Fitting a helical minibinder against the sheet of a bacterial decarboxylase

A protein surface that mixes oily and charged side chains poses an awkward problem. Covering the oily patches releases water, but any polar group buried along the way needs a new partner. The site considered here, on bacterial S-adenosylmethionine decarboxylase proenzyme, is such a surface: a spread of strands bearing aromatic rings, aliphatic side chains, histidines and acids.

The target sequence: MASPIFIPKRTALGQHVLLELSQCPPGLLSDTGRLEEAMQEAAERMGATIVSSHFHKFSPYGASGVVIIQESHLTLHTWPEHGYAAVDIFTCGDIDLGTGANFLAKALQAGQWEWAAHDRGPS

The starting binder, 81 residues long: SGKSPFAAFIDALFNPDDYTVKERIKILEEYIAAMRLFKEEFLEFLRKEGLSAAEVKMVEESYDDRIASLEAMLEEEKAKQ

Predicted complex (target, then binder):
């Protein structure tokens, strides 16, 4: 059982979280409606305000999408054939990135994950 | 093997000790190259969706940040040689 994701507080204007999710069910990773709902829910749980979202199925790459928020955006790309999802969360606002990352790992039913967090912009 | 660059990257990320430094370098190089191509495809999709130039630029810069992070990992591996 993997440990919860704890994102350190940023020291710059913004922060970028890279989240690598693996061992995800292929059927879930190819269901663009379900993926869009999960990404919107992650944004809401982080305390972000959603502006719009744009998701598309890219054969053979699975699904790709963006959720635009007032604080910046989230992106998702999936490779169902590899059980792999790459998630990026970007913010210039004061939102709870760890809550969003942990929600997505569970919602996409990942068996393993890795993450990194980097400050963005002037610090 | 003939693994896709995404499958190879994920396996090496979670099982680094199964790979030599030279193998991890090659995996990172191929994954970065694949991500650069994927970046261009996705940005074009966003333009067709009607996102503003500022919104597309923001996403583009975010992709560049992800690639820079991967390039830093690659340089770290090269330093072990």
């Amino acid at each position: 059982m993997a440990s919860p994701i704890f994102i350190p507080k940023r020291t710059a204007l913004g922060q970028h979280v890279l989240l690598e999710l693996s061992q995800c069910p292929p059927g879930l990773l190819s269901d663009t409606g379900r993926l869009e709902e999960a990404m919107q829910e992650a944004a809401e749980r982080m305390g972000a305000t959603i502006v719009s979202s744009h998701f598309h199925k890219f054969s053979p790459y699975g699904a790709s999408g963006v959720v635009i928020i007032q604080e910046s955006h989230l992106t998702l790309h999936t490779w169902p054939e590899h059980g792999y999802a790459a998630v990026d969360i970007f913010t210039c606002g004061d939102i709870d990135l760890g809550t969003g990352a942990n929600f997505l790992a569970k919602a996409l039913q990942a068996g393993q994950w890795e993450w990194a967090a980097h400050d963005r912009g002037p610090s | 093997s003939g693994k896709s660059p995404f499958a190879a990257f994920i396996d090496a990320l979670f099982n680094p000790d199964d790979y030599t430094v030279k193998e991890r370098i090659k995996i990172l190089e191929e994954y970065i190259a694949a991500m650069r191509l994927f970046k261009e495809e996705f940005l074009e999709f966003l333009r067709k969706e009607g996102l503003s130039a500022a919104e597309v630029k923001m996403v583009e810069e975010s992709y560049d940040d992800r690639i820079a992070s991967l390039e830093a990992m690659l340089e770290e591996e090269k330093a072990k040689q």

All structures and binding outcomes here were computed, not measured.

In the starting model, the binder's first helix lay against target Trp79, Tyr84 and Glu114. Its second covered the region from target His54 to His77, and its third reached target Glu20, Asp88 and Arg120. Each step put one or more mutations into the best binder so far, the incumbent, and was judged against it.

Step 1, Phe42Ile, was predicted to leave the binder far less able to bind. From the second helix, the phenylalanine had rested on target Ser64, Gly65, Val66 and His77. The variant could not be placed reliably on the target, which suggests that a shorter, branched side chain cannot replace a broad ring on this patch.

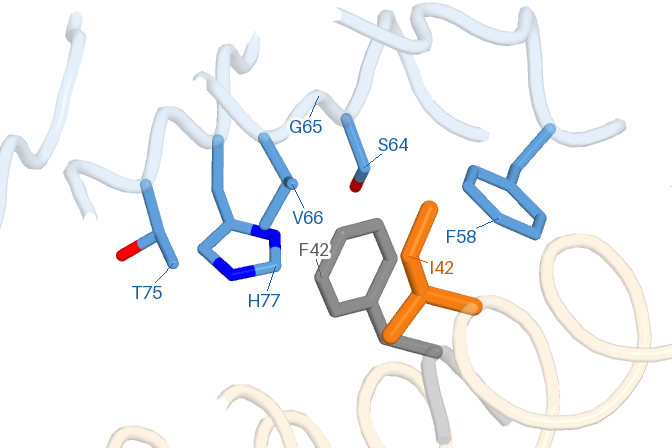
Phe42Ile beside target Ser64, Gly65, Val66 and His77, with the old side chain in gray, the new one in orange and target residues in blue. Each close-up shows one of several predicted models, with close polar atoms joined by dashes; some don't hold up in repeat predictions, and the text doesn't count them.

Taken on its own, Val59Tyr in step 2 strongly disfavored predicted binding. This third-helix valine had only grazed target Val66, His73 and Thr75, and with tyrosine no dependable complex emerged. Light contact need not mean spare room, and the large ring probably did not fit.

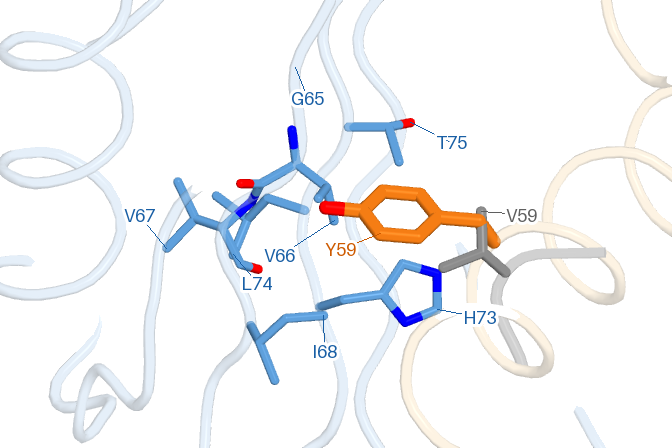
Val59Tyr, with the variant laid onto the earlier pose, near target Val66, His73 and Thr75.

The prediction for Leu51His in step 3 was that it hurt binding badly. The leucine, in the loop between the second and third helices, had leaned on target His54. The variant had no convincing bound arrangement, perhaps because a polar imidazole is a poor substitute for leucine's oily surface.

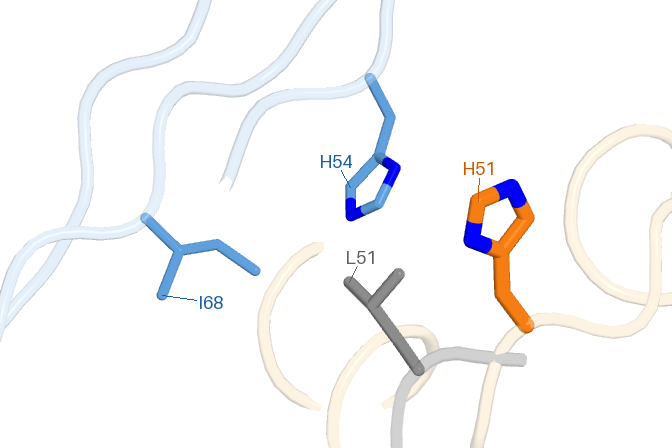
Leu51His next to target His54 and Ile68.

With Tyr63Met + Asp65Glu + Leu70Arg in place at step 4, the binder was predicted to outbind the incumbent by a wide margin. All three sit on the third helix. Met63 gave up tyrosine's hydrogen bond to target His77 and only brushed that ring. The longer Glu65 kept the salt bridge to target Arg120 while adding a hydrogen bond to target His16 and contact with Phe90. Arg70 paired with target Glu20, where leucine had found no steady partner.

Elsewhere, binder Tyr31 lost its hydrogen bond to target Tyr84, and binder Phe42 came off target Val66. Better polar pairing may have outweighed these losses, though no single mutation can take the credit. All three were carried forward.

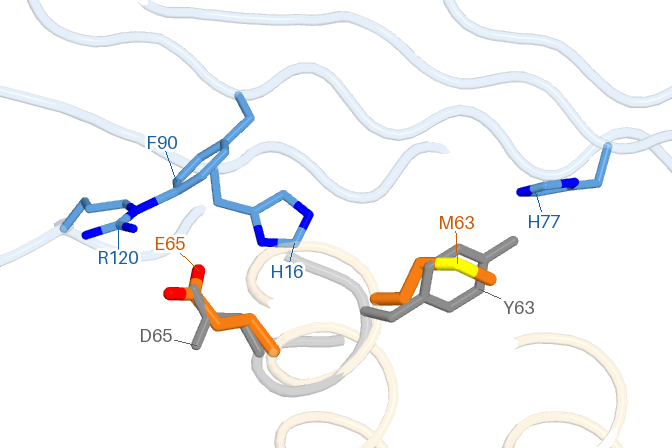
Asp65Glu and Tyr63Met with target His16, His77, Phe90 and Arg120.

Summed up briefly, the forecast for step 5, Glu55Arg + Ser62Pro + Glu65His, was much worse. No trustworthy complex remained. Ser62 had hydrogen-bonded to target His73, Glu65 had engaged target His16 and Arg120, and Glu55 had skimmed target Ile68. Proline within a helix is a natural suspect, although removing the acids could also have mattered.

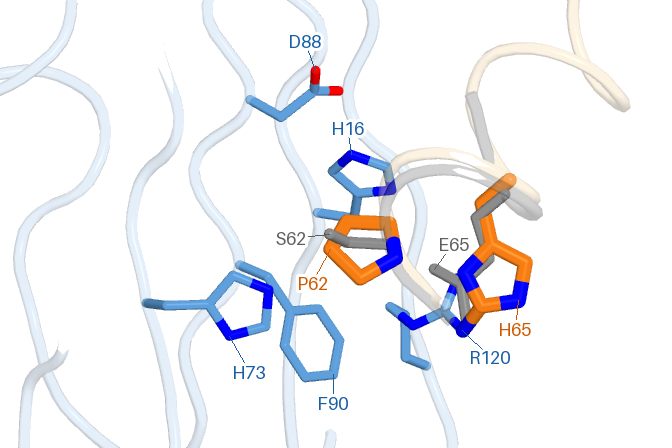
Ser62Pro and Glu65His among target His16, His73, Phe90 and Arg120.

Predicted binding after Glu55Tyr, in step 6, deteriorated sharply. The tyrosine settled against target Ile68, which the third-helix glutamate had hardly reached, and binder Phe38 gained contact with target Tyr61. These contacts do not explain the decline.

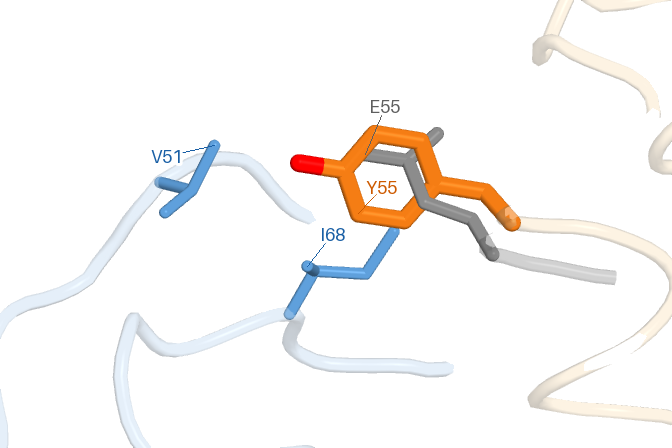
Glu55Tyr near target Val51 and Ile68.

The Asp18Asn + Met58Ala variant of step 7 was expected to bind better, and became the incumbent. Loop position 18 had no lasting target contact in either form. On the third helix, Met58 had lightly touched target Ile68, Glu71, Ser72 and His73, and alanine stayed similarly peripheral. Binder Glu61 gained packing against target Phe90, while binder Glu65 lost its salt bridge to target Arg120. A smaller side chain may have let the helix settle, but the two mutations were never separated.

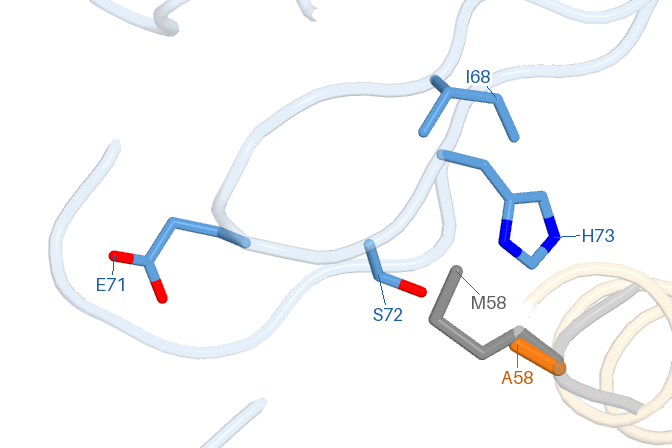
Met58Ala beside target Ile68, Glu71, Ser72 and His73.

Taken together, Phe6Asp + Ala7Gly + Arg70Pro in step 8 heavily disfavored modelled binding. On the first helix, Asp6 abandoned phenylalanine's contacts with target Trp79 and Tyr84, and Gly7 kept little of alanine's hold on target His82. Pro70 lost the salt bridge to target Glu20. Glycine and proline also tend to destabilize helices, so both fold and interface may have suffered.

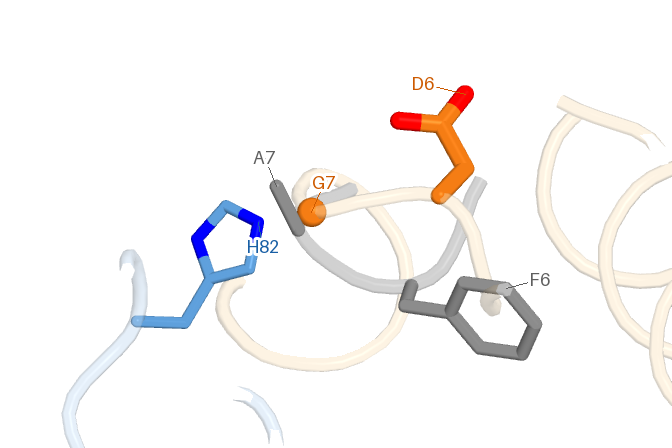
Phe6Asp and Ala7Gly near target His82, with the old binder laid onto the new pose.

The computed verdict on step 9, Leu13Thr, was that it hurt binding. This first-helix leucine had spanned target Glu20 and Glu114, whereas threonine reached only Glu114. Glutamates have hydrocarbon stems, and the longer leucine probably covered them better.

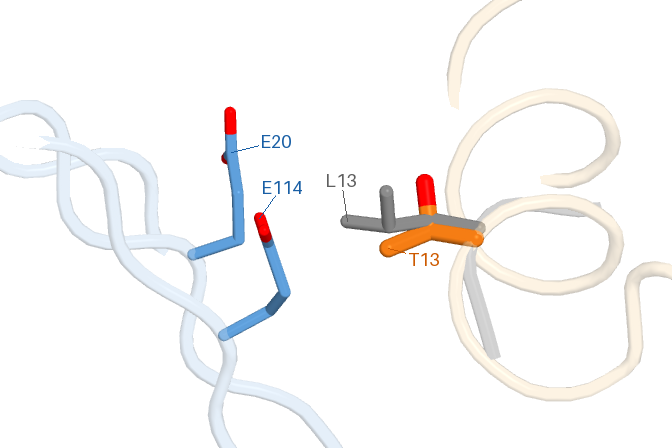
Leu13Thr with target Glu20 and Glu114.

Carrying Ala7Leu + Arg66His + Ser69Tyr in step 10, the binder was predicted to fall far short of the incumbent. From the third helix, Arg66 had formed salt bridges with target Glu20 and Asp88, hydrogen-bonded to the target backbone at Val87 and lain against Leu18. Histidine managed only the Leu18 contact and a hydrogen bond to Asp88. Leu7 added packing on target Glu81, and Tyr69 on target Leu18, Ala116 and His118, but the extra coverage apparently could not replace the charged network.

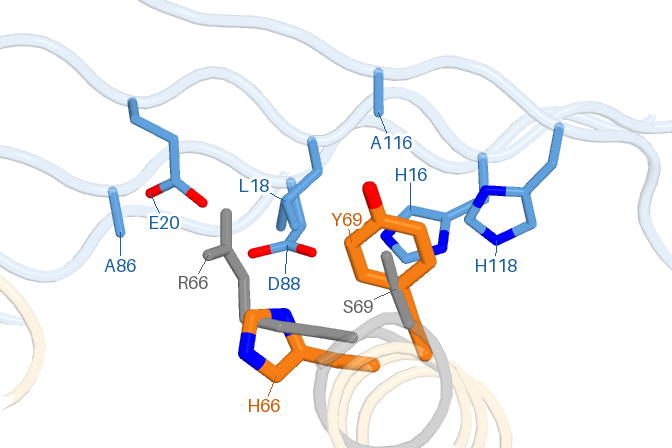
Arg66His and Ser69Tyr facing target Leu18, Glu20, Asp88 and His118.

In short, the prediction for step 11, Phe6Glu + Phe38His + Arg66Phe, was far worse. Glu6 still touched target Trp79 but lost Tyr84. On the second helix, His38 lacked phenylalanine's firm contact with target Phe58 and His77. Phe66 lay on target Leu18 and Ala86 but offered the nearby acids no charge. Any of these changes could have contributed.

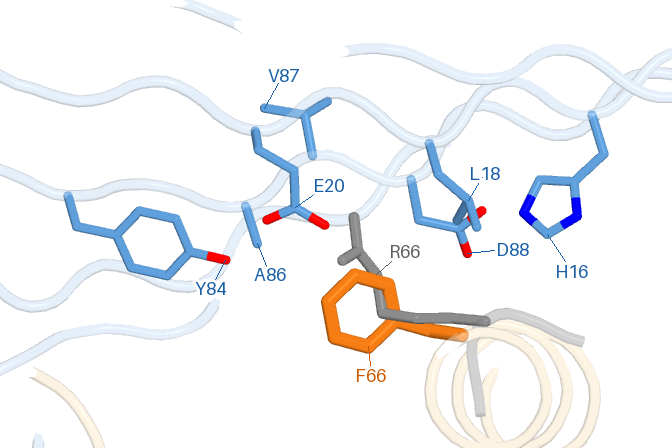
Arg66Phe among target Leu18, Glu20, Ala86 and Asp88.

After Arg66Ala in step 12, computed binding fell steeply. Alanine scarcely reached target His16, Leu18 and Asp88, and the arginine's salt bridges and backbone hydrogen bond were gone. Because this mutation came alone, it supports the idea that losing Arg66 contributed to the previous two results.

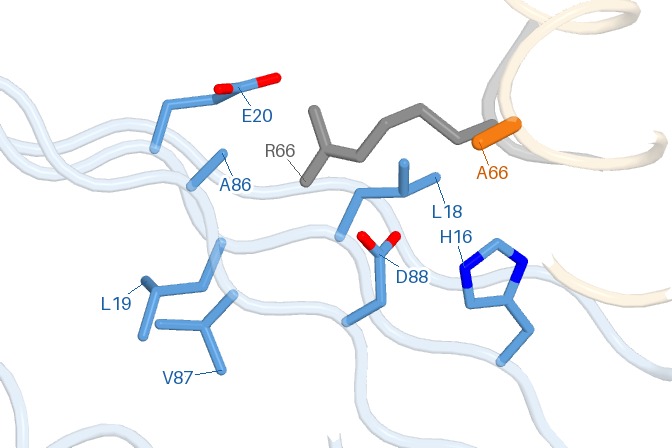
Arg66Ala opposite target Leu18, Glu20, Val87 and Asp88.

Step 13, Glu61Leu, was predicted to leave the binder about as able to bind as before, and was not kept. This third-helix position lost its packing against target Phe90 and just skirted target Arg120, with which binder Glu65 regained a salt bridge. The changes may have offset each other.

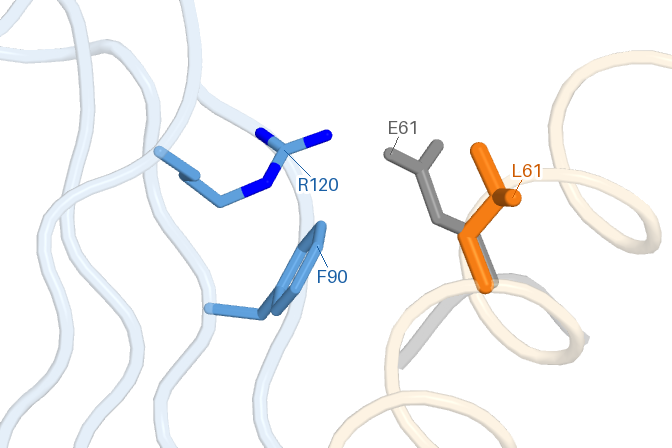
Glu61Leu near target Phe90 and Arg120.

By itself, Phe38Val in step 14 favored predicted binding, and it joined the incumbent. Valine kept the contact with target His77 and let go of target Phe58. Meanwhile binder Phe42 regained target Val66, and binder Met63 closed onto target His77. Trimming one bulky ring plausibly let its neighbors sit more snugly.

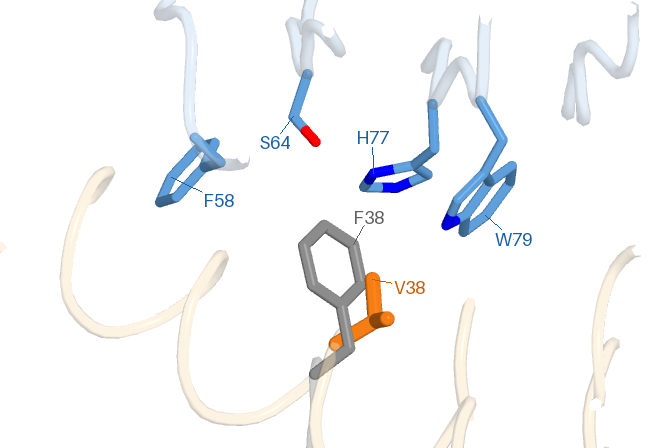
Phe38Val with target Phe58, Ser64, His77 and Trp79.

The modelled verdict on Ile10Lys in step 15 was that it hurt binding severely. The first-helix isoleucine had rested against target Tyr84, and the lysine variant found no reliable placement. The likely cost was pushing a charge into a hydrophobic contact.

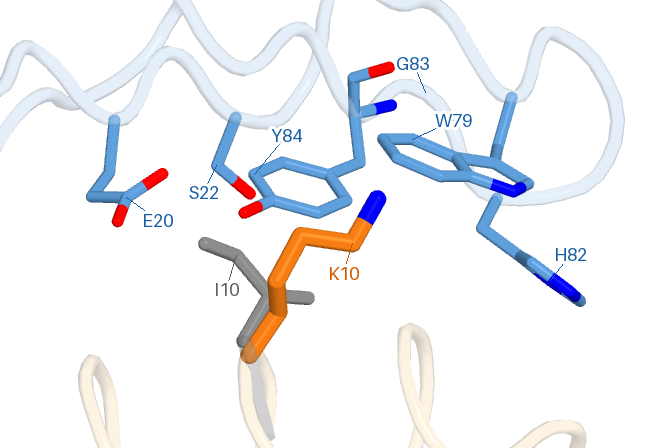
Ile10Lys, with the variant laid onto the earlier pose, near target Trp79, His82 and Tyr84.

With Glu41Ala in place at step 16, the binder was expected to underperform the incumbent. The second-helix glutamate had only brushed target Phe58, and alanine made no steady contact. Binder Tyr31 and Phe45 gained packing while binder Glu61 lost it, so the contacts offer no clear explanation.

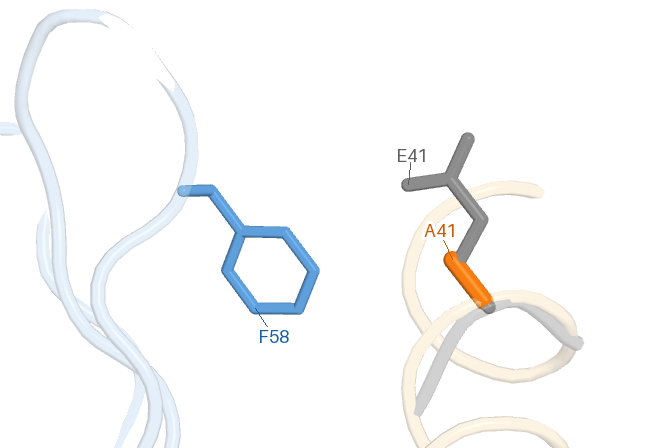
Glu41Ala beside target Phe58.

Put simply, the forecast for step 17, Phe45Gln + Glu65Asp + Ser69Glu, was much worse. On the second helix, Phe45 had covered target His54, His56 and Phe58, of which glutamine retained only His56. Asp65 exchanged a hydrogen bond to target His16 for packing there and a salt bridge to target Arg120, and Glu69 hydrogen-bonded to target His118. Lost aromatic coverage is a plausible cause, though it was not tested alone.

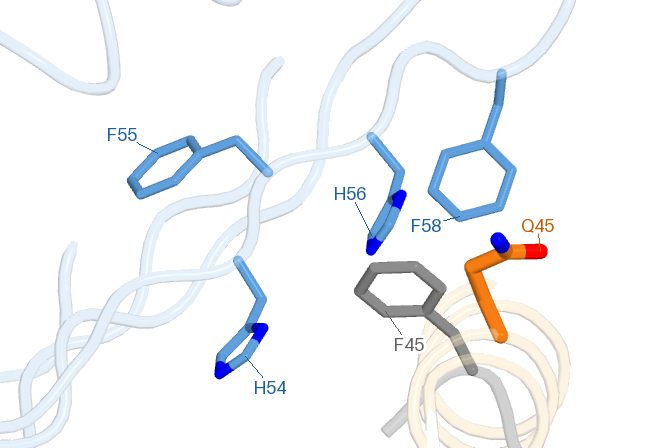
Phe45Gln against target His54, Phe55, His56 and Phe58.

Predicted binding after Arg70Val, in step 18, remained comparable, and the incumbent kept its arginine. Valine lost the salt bridge to target Glu20, while binder Arg66 gained contact with target Ala86. That bridge therefore seemed dispensable here, perhaps because Arg66 already paired with the same acid.

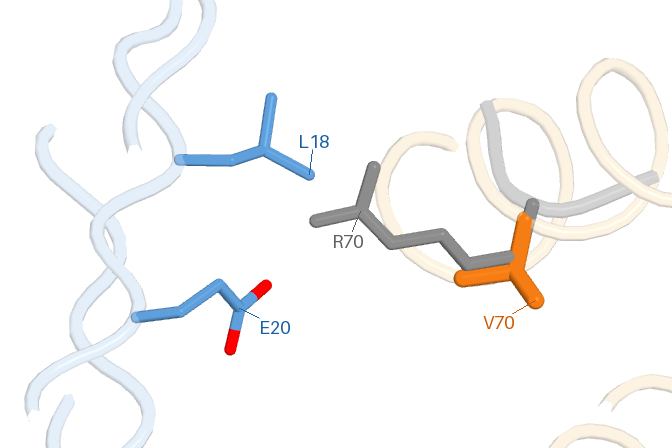
Arg70Val near target Leu18 and Glu20.

The Phe14Val + Ser62Asp variant of step 19 was computed to be far less able to bind. Phe14, on the first helix, had spread over target Ser22, Gln112, Trp113 and Glu114, a patch that valine hardly reached. Asp62 traded serine's hydrogen bond to target His73 for bonds to target His16 and Thr75, but brought its negative charge close to target Asp88. Lost packing and repulsion may both have counted.

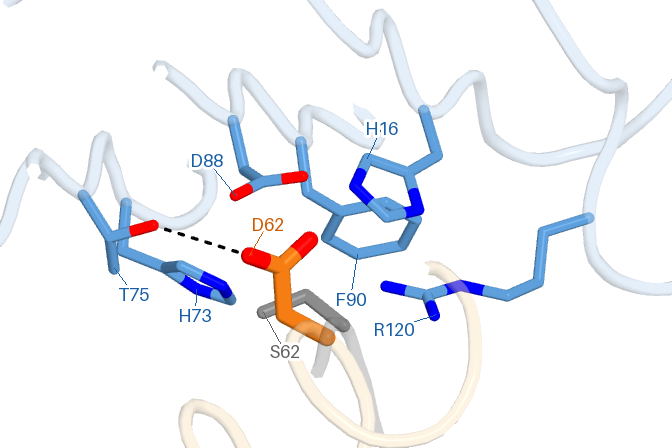
Ser62Asp among target His16, His73, Thr75 and Asp88.

The best design overall was the one from step 14, carrying Asp18Asn + Phe38Val + Met58Ala + Tyr63Met + Asp65Glu + Leu70Arg. It was predicted to bind far better than the start, with a confidently modelled interface.

Its sequence: SGKSPFAAFIDALFNPDNYTVKERIKILEEYIAAMRLVKEEFLEFLRKEGLSAAEVKAVEESMDERIASREAMLEEEKAKQ

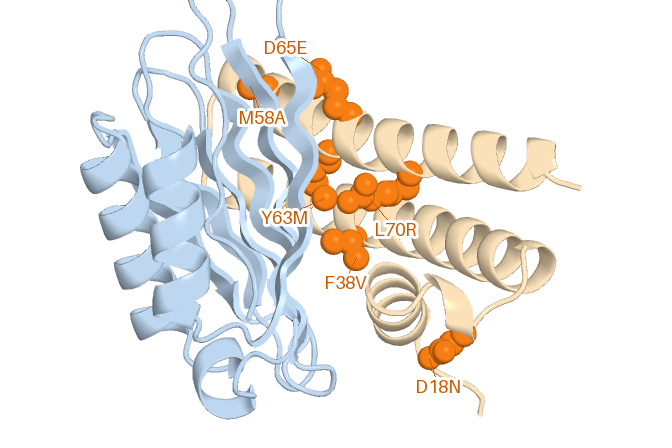
The final complex, with the target in pale blue, the binder in pale orange and the side chains that differ from the start as orange spheres.

For this target, the predictions favor broad hydrophobic coverage alongside a well-placed positive charge. The clearest evidence, from single mutations, supports an arginine at binder position 66 to meet target Glu20 and Asp88, and a phenylalanine at 42 over target Ser64 to Val66 and His77. It also supports aliphatic side chains at binder positions 10, 13 and 51, against target Tyr84, Glu20 and His54 respectively. Evidence from combined mutations points, less firmly, to aromatic rings at binder positions 6, 14 and 45, a small neutral hydrogen-bonding residue at 62 and glutamate at 65.

Elsewhere on the binder, the predictions favor modest size, with valine at 38 and 59 and possibly alanine at 58. They also favor keeping the glutamates at 41 and 55, despite their faint contacts, whereas 61 and 70 tolerated aliphatic replacements. They argue against tyrosine at 55 or 59, charges on the first helix's oily face, and probably proline in the third helix or an acid beside target Asp88. Above all, they favor preserving the main anchors, since new contacts nearby repeatedly failed to make up for losing one.